Student: The target is a nucleotide-binding protein from Sphingomonas, possibly just one domain of it, and the binder is a nanobody.

Target sequence: MPTFVVDANVMVSAMLGRSLPLLLDIALESVLLTPMPMIFEAKHAIAQRRGADAAARVDGLLELIAPVQPFAFVHCEAEARARLEAGGQSDWPVLATALAFDAEIWSRDVDFFGIGVAVWTTRNISRAIPVRTNRNHGATDG

Starting nanobody: QVQLVESGGGLVQVGGSLRLSCVVSGSVDDMRVMGWYRQAPGKRREMVADINKKGDTVYAGSVKGRFTISRDNAKKTSYLQMNNVKPEDTGVYYCRLRASSTYWGQGTQVTVSS

Modelled complex:
Amino acid sequence: MPTFVVDANVMVSAMLGRSLPLLLDIALESVLLTPMPMIFEAKHAIAQRRGADAAARVDGLLELIAPVQPFAFVHCEAEARARLEAGGQSDWPVLATALAFDAEIWSRDVDFFGIGVAVWTTRNISRAIPVRTNRNHGATDG
Amino acid sequence: QVQLVESGGGLVQVGGSLRLSCVVSGSVDDMRVMGWYRQAPGKRREMVADINKKGDTVYAGSVKGRFTISRDNAKKTSYLQMNNVKPEDTGVYYCRLRASSTYWGQGTQVTVSS
Repeated sequence: MPTFVVDANVMVSAMLGRSLPLLLDIALESVLLTPMPMIFEAKHAIAQRRGADAAARVDGLLELIAPVQPFAFVHCEAEARARLEAGGQSDWPVLATALAFDAEIWSRDVDFFGIGVAVWTTRNISRAIPVRTNRNHGATDG
Repeated sequence: QVQLVESGGGLVQVGGSLRLSCVVSGSVDDMRVMGWYRQAPGKRREMVADINKKGDTVYAGSVKGRFTISRDNAKKTSYLQMNNVKPEDTGVYYCRLRASSTYWGQGTQVTVSS
């Protein structure tokens, strides 16, 4: 059961786009974390596009995605920033959380090149999950 | 052989407390993250809490403020202190270890009665 740190843009896409069914499917087979700053960032982006009521619905995702408090990842800030390019510094909470909890990253952005942590996009996140055929099949081979 | 053995499960009244323990046996090099997970009948297995080697914690929103995860690295043990339990806390509780591989315990039943 893999662990992924979810970036703000994944939450935004789930709320405003077509990726909520995918998020639900991935949550069945994985642990999803997100640093608290990413929740506020997602709410802010949604509020700008669809208003405060739509932004509040991000709280429904927190039944699937466990929020991580800053004290649990800020000690990894310096290491995270050292691995990130200058243009990707705002992503340090995501990487710091991944380092703190031995997790991989789920983001729609690919600015995480060369950081020493596996990164998955919405297009390929299903490949990070072991193939599960037992949902649709009546037998498991040993 | 790495094995995770849960104990402390059982029947508890609403508003009561219970403490779960998980002991890791066998040769394990790097116990990076220990965790507690639960599964109610007909539901997916969900994270309850994770704790890293430094003692940093993350909790599911449904248990925050009521449950406390801790670990004793010398005893290779994690603990879940469950306070003010609710009927929705009923389920099988699994210990998880992230080391060179991911390891799971067999689970211990917790039943919250009204």

Where is the site?

Tutor: It spans helix residues such as Leu28, Ala72, His75, Ala100 and Phe101, strand residues such as Thr3, Val31, Leu33 and Val68, and the loop residues Met1 and Asp102. Numbering runs sequentially along each chain, with no antibody scheme. The structures and effects we discuss are a model's predictions, plausible but untested by experiment. Each mutant is compared with the reference, the best design up to that point.

Student: What does V58I do in the nanobody's CDR2?

Tutor: It is expected to reduce affinity sharply. Val58 nestles against the target's Leu33, Val68 and Phe101, and with isoleucine the model finds no reliable binding arrangement. Isoleucine is just as hydrophobic and only one carbon larger, which suggests that this patch has little room to spare.

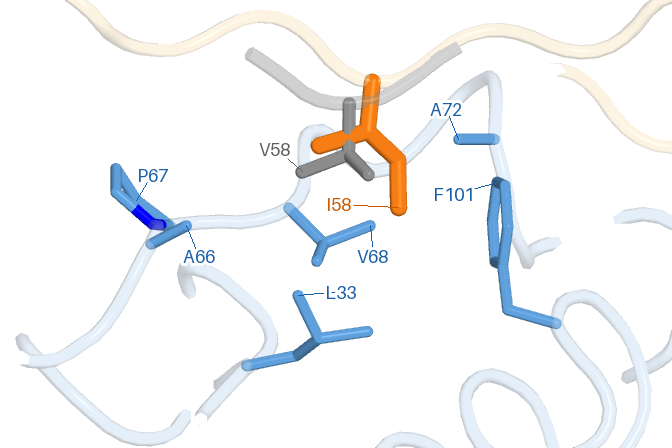
V58I beside the target's Leu33, Val68 and Phe101, with the old side chain gray, the new one orange and target residues blue. Here and below, any dashes link polar atoms that lie close in one sampled model; the discussion ignores those that don't recur across predictions.

Student: What about R32E, in CDR1?

Tutor: A large drop in affinity is expected. Arg32 lies against the target's Asp102 and forms a salt bridge with it. Glutamate would bring a negative charge up to that carboxylate, and repulsion is a likely reason why the mutant cannot be placed with confidence.

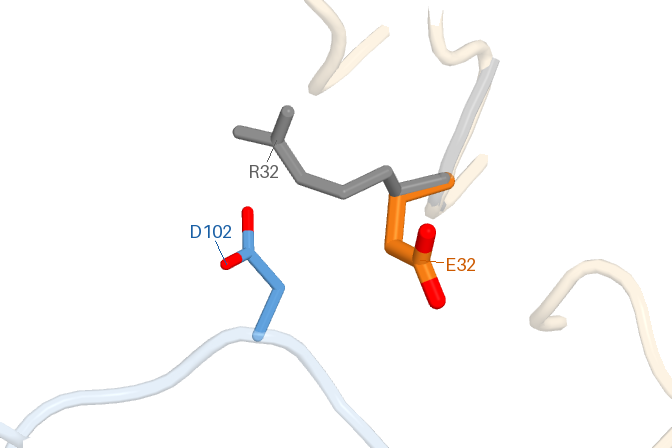
R32E, overlaid on the earlier design's pose, near the target's Asp102.

Student: How does N52T fare, back in CDR2?

Tutor: It too is expected to reduce affinity greatly. Asn52 makes a hydrogen bond to the backbone of the target's Ala100. Threonine can also form hydrogen bonds, but its hydroxyl sits closer to the main chain and may not reach. No dependable complex emerges.

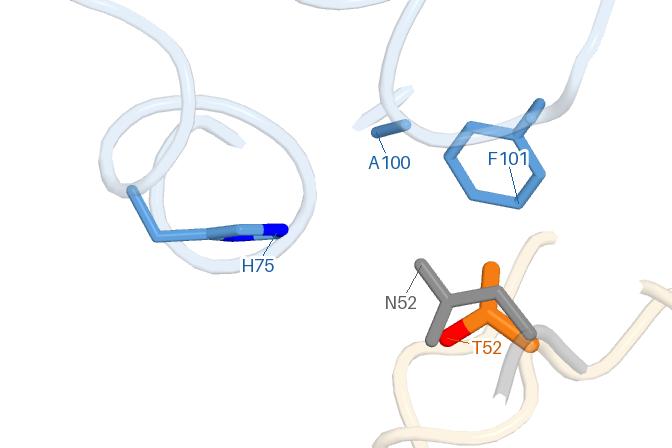
N52T with the target's His75, Ala100 and Phe101.

Student: And D50P, in the same CDR?

Tutor: Expected affinity falls steeply. Asp50 only grazes the target's Phe101, yet with proline the binding mode becomes uncertain. So slight a contact hardly explains that. Proline restricts the backbone and removes its NH, so it might distort this part of the nanobody.

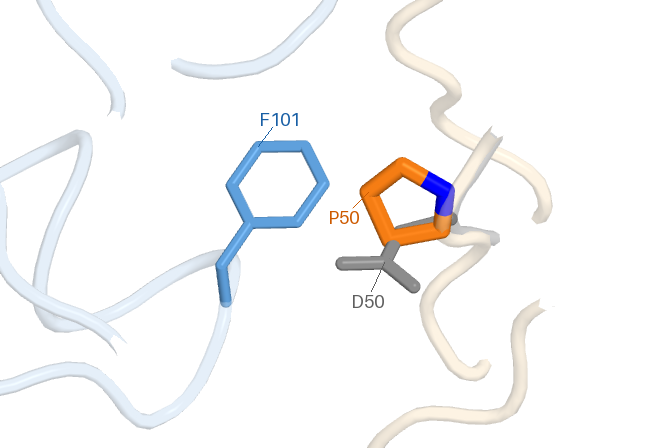
D50P next to the target's Phe101.

Student: What happens with D50N?

Tutor: This replacement is also expected to reduce affinity by a wide margin, again leaving no trustworthy pose. Asparagine keeps roughly the size and shape of aspartate, so backbone distortion by proline cannot be the whole story here. Perhaps the charge of Asp50 helps organize the nanobody's own binding face, though its faint contact with the target's Phe101 doesn't settle the matter.

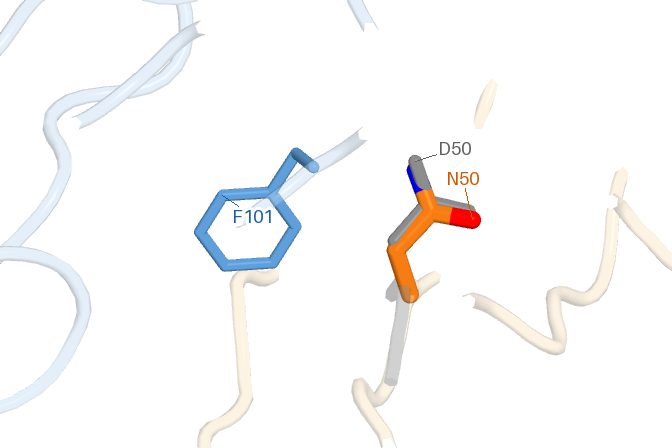
D50N alongside the target's Phe101.

Student: What is the prediction for N52I?

Tutor: A severe loss of affinity is expected. The side chain of isoleucine has no polar group to take over the hydrogen bond from Asn52 to the target's Ala100 backbone, and the model cannot settle on a complex. Hydrophobic bulk seems a poor substitute for the amide.

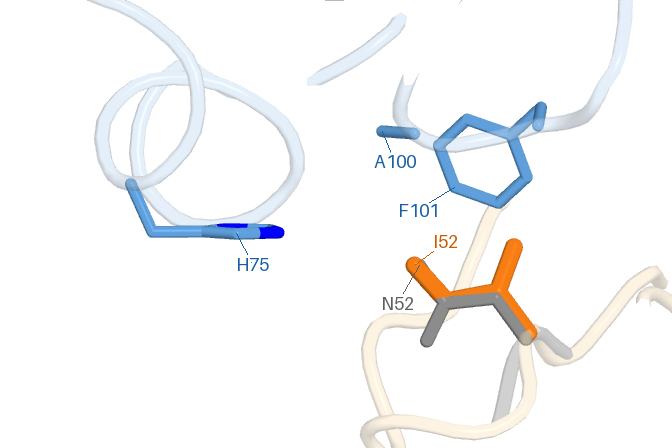
N52I, superimposed on the earlier design's pose, with the target's His75, Ala100 and Phe101.

Student: How about R32K?

Tutor: It is expected to enhance affinity, and the mutant becomes the reference. Lys32 still rests against the target's Asp102, although the salt bridge made by arginine is not seen in this prediction. The contacts therefore don't explain the gain. Taken with R32E, it suggests that a positive charge suits this spot and that arginine's broad guanidinium group is dispensable.

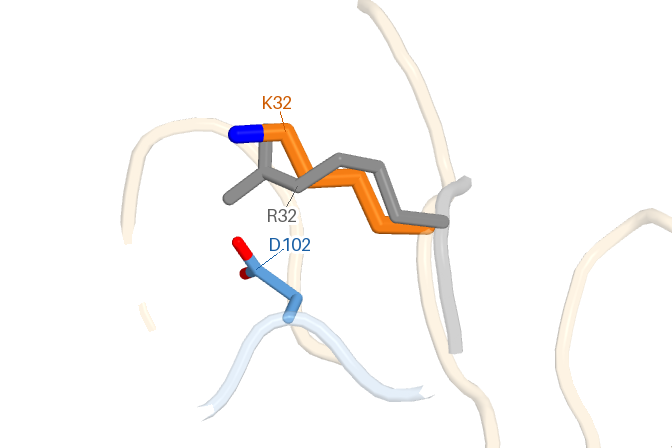
R32K facing the target's Asp102.

Student: With Lys32 in place, what does D56S do in CDR2?

Tutor: Affinity is expected to stay about the same. Serine lies against the target's Ala72, as aspartate does, so that contact apparently needs no negative charge. Elsewhere, the nanobody's Arg96 picks up a hydrogen bond to the target's Thr3, without any overall benefit. The reference keeps Asp56.

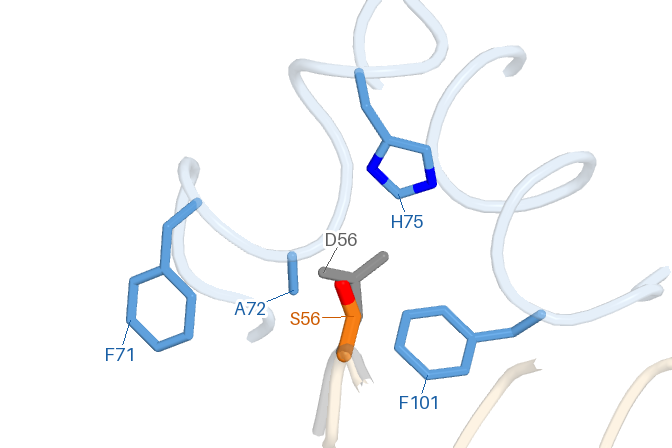
D56S among the target's Phe71, Ala72, His75 and Phe101.

Student: And Y103W, in CDR3?

Tutor: It is expected to leave affinity essentially unchanged. Neither tyrosine nor tryptophan keeps up a contact with the target, so the larger ring probably has nothing to bury itself against. Tyr103 stays.

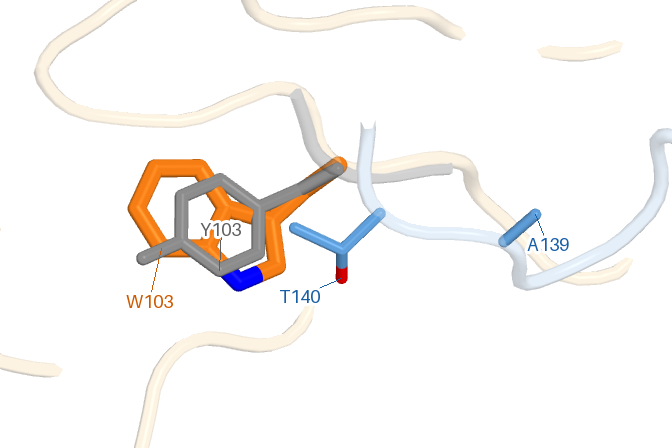
Y103W with the target's Ala139 and Thr140.

Student: What comes of N52Y?

Tutor: The expectation is a major reduction in affinity, with no convincing docked arrangement. Tyrosine offers a hydroxyl, but at the far end of a bulky ring. It is probably unable to reproduce the compact hydrogen bond between Asn52 and the target's backbone, and it may crowd the neighboring surface.

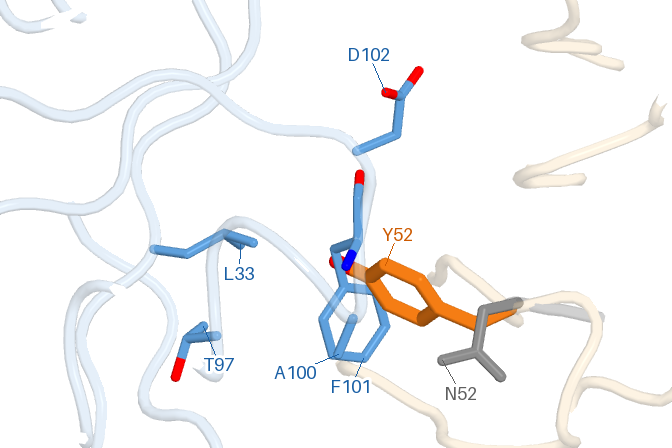
N52Y, laid over the earlier design's pose, near the target's Leu33, Ala100, Phe101 and Asp102.

Student: What does V58M give?

Tutor: Methionine here is expected to reduce affinity heavily. The contacts of Val58 with the target's Leu33, Val68 and Phe101 give way to an uncertain pose. Methionine is flexible and unbranched, yet it fares as isoleucine does. Both are larger than valine, which supports the inference that space is tight.

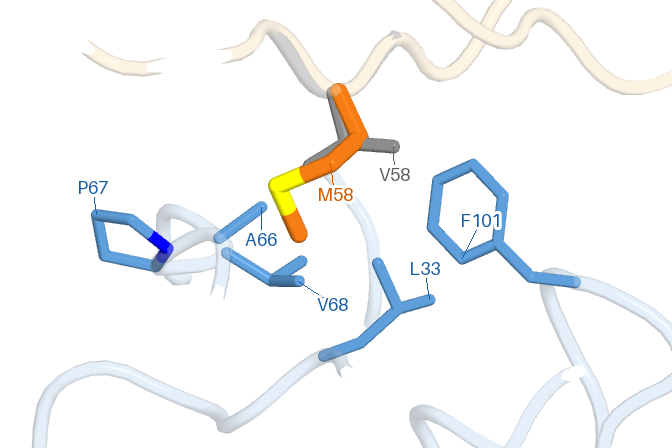
V58M, overlaid on the earlier design's pose, beside the target's Leu33, Val68 and Phe101.

Student: And N52S?

Tutor: Once more, expected affinity is far lower, and the model loses confidence in the complex. Serine is small and polar, so crowding cannot account for every result at this position. With threonine, isoleucine, tyrosine and serine all doing poorly, the likeliest reading is that the length and amide group of asparagine together let it bond to the target's backbone.

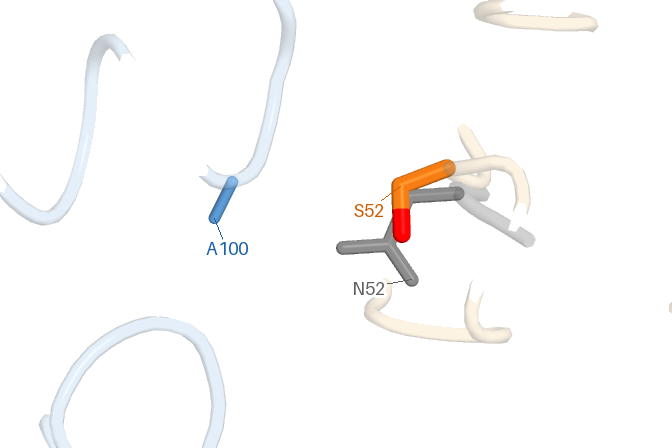
N52S near the target's Ala100.

Student: What is the effect of R96E, in CDR3?

Tutor: It is expected to reduce affinity drastically. Arg96 hydrogen-bonds to the backbone of the target's Met1. Glutamate is shorter, oppositely charged and normally an acceptor only, so it probably cannot stand in for this long donor. The mutant has no well-defined placement on the target.

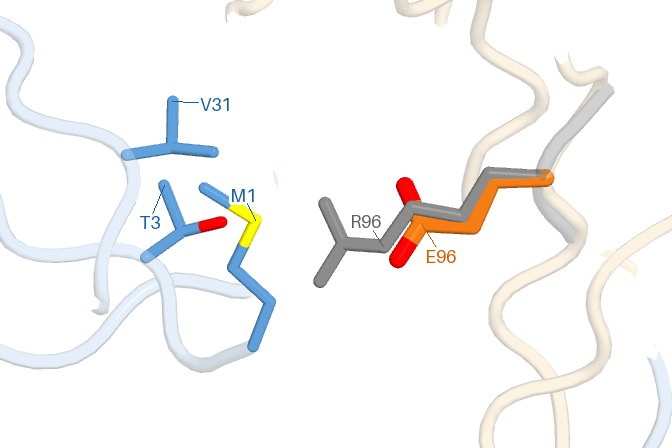
R96E, superimposed on the earlier design's pose, with the target's Met1, Thr3 and Val31.

Student: How does Y103L compare?

Tutor: No real change in affinity is expected, and the reference stays as it is. Leucine, like tyrosine, makes no lasting contact with the target. Since both a larger ring and an aliphatic chain are tolerated, this position seems to contribute little to the interface.

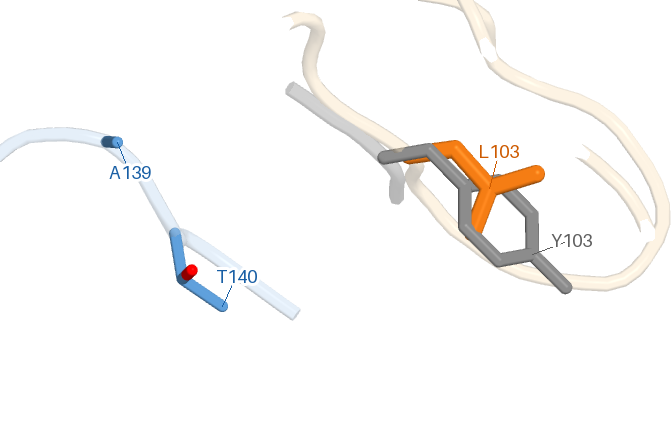
Y103L with the target's Ala139 and Thr140.

Student: What about T102D, next door in the nanobody's CDR3?

Tutor: This replacement is expected to enhance affinity, and it joins Lys32 in the reference. Threonine brushes the target's Thr140 and Asp141, whereas the new aspartate lightly touches the target's Met1. Meanwhile, the nanobody's Arg98 gives up its salt bridge with the target's Asp102 and hydrogen-bonds to the backbone of Phe101. With so little direct contact, the benefit may come from a rearrangement of CDR3.

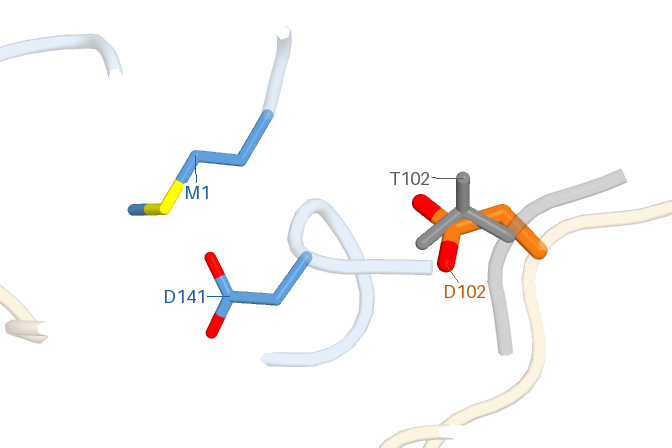
T102D with the target's Met1 and Asp141.

Student: And T57G, in CDR2?

Tutor: An increase in affinity is expected, so Gly57 is carried forward too. Threonine just skims the target's Ala72 and Phe101, and glycine has no steady contact, but its neighbors shift. The nanobody's Asn52 trades its hydrogen bond to the target's Ala100 backbone for one to the Ala72 backbone, and comes to lie against Phe101. The nanobody's Asp56 loses a hydrogen bond to the target's His75 and gains contact with Phe71. Glycine's small size and backbone freedom plausibly let the loop seat itself better.

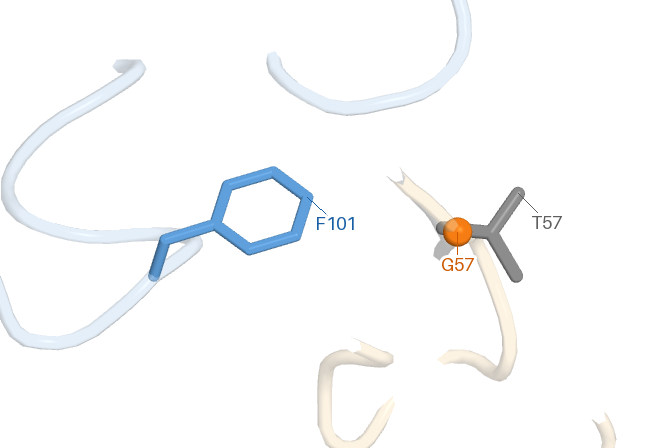
T57G near the target's Phe101.

Student: Which design comes out best overall?

Tutor: The one carrying R32K + T57G + T102D. It is expected to bind far more strongly than the starting nanobody, and its interface is predicted with confidence. In this complex, Lys32 does form a salt bridge with the target's Asp102.

Final nanobody: QVQLVESGGGLVQVGGSLRLSCVVSGSVDDMKVMGWYRQAPGKRREMVADINKKGDGVYAGSVKGRFTISRDNAKKTSYLQMNNVKPEDTGVYYCRLRASSDYWGQGTQVTVSS

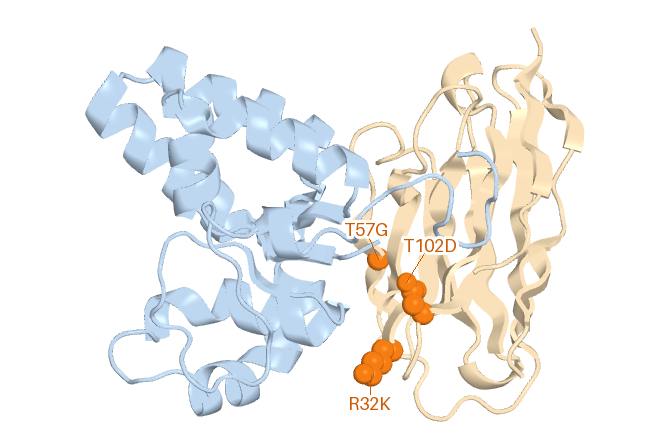
The whole final complex, with the target pale blue, the nanobody pale orange and the side chains that differ from the start as orange spheres.

Student: So what does this target want from a binder?

Tutor: The predictions favor a close hydrophobic fit surrounded by well-placed polar groups. The nanobody's Val58 meets the target's Leu33, Ala66, Val68 and Phe101, and valine is preferred to the larger side chains tried. Position 52 favors asparagine for bonding to the target's backbone. Position 32 favors a positive charge opposite the target's Asp102, with lysine ahead of arginine, and position 96 favors arginine reaching the backbone of Met1. Asp50 is worth keeping despite its slight contact.

Other nanobody residues carry contacts whose preferences are untested. Val33 meets the target's Phe101, Tyr37 and Met47 cover Val31, Lys54 lies against His75, and Arg98 bonds to Thr3 and the Phe101 backbone. Arg44 touches the target's Leu28 and pairs with Glu29, though it also sits near the like charge of Arg132.

At the margins, the predictions favor Gly57 and aspartate at nanobody position 102, probably through their neighbors, while positions 56 and 103 tolerate the replacements tried. They argue against extra bulk at 58, losing the amide at 52, glutamate at 32 or 96, and proline or asparagine at 50.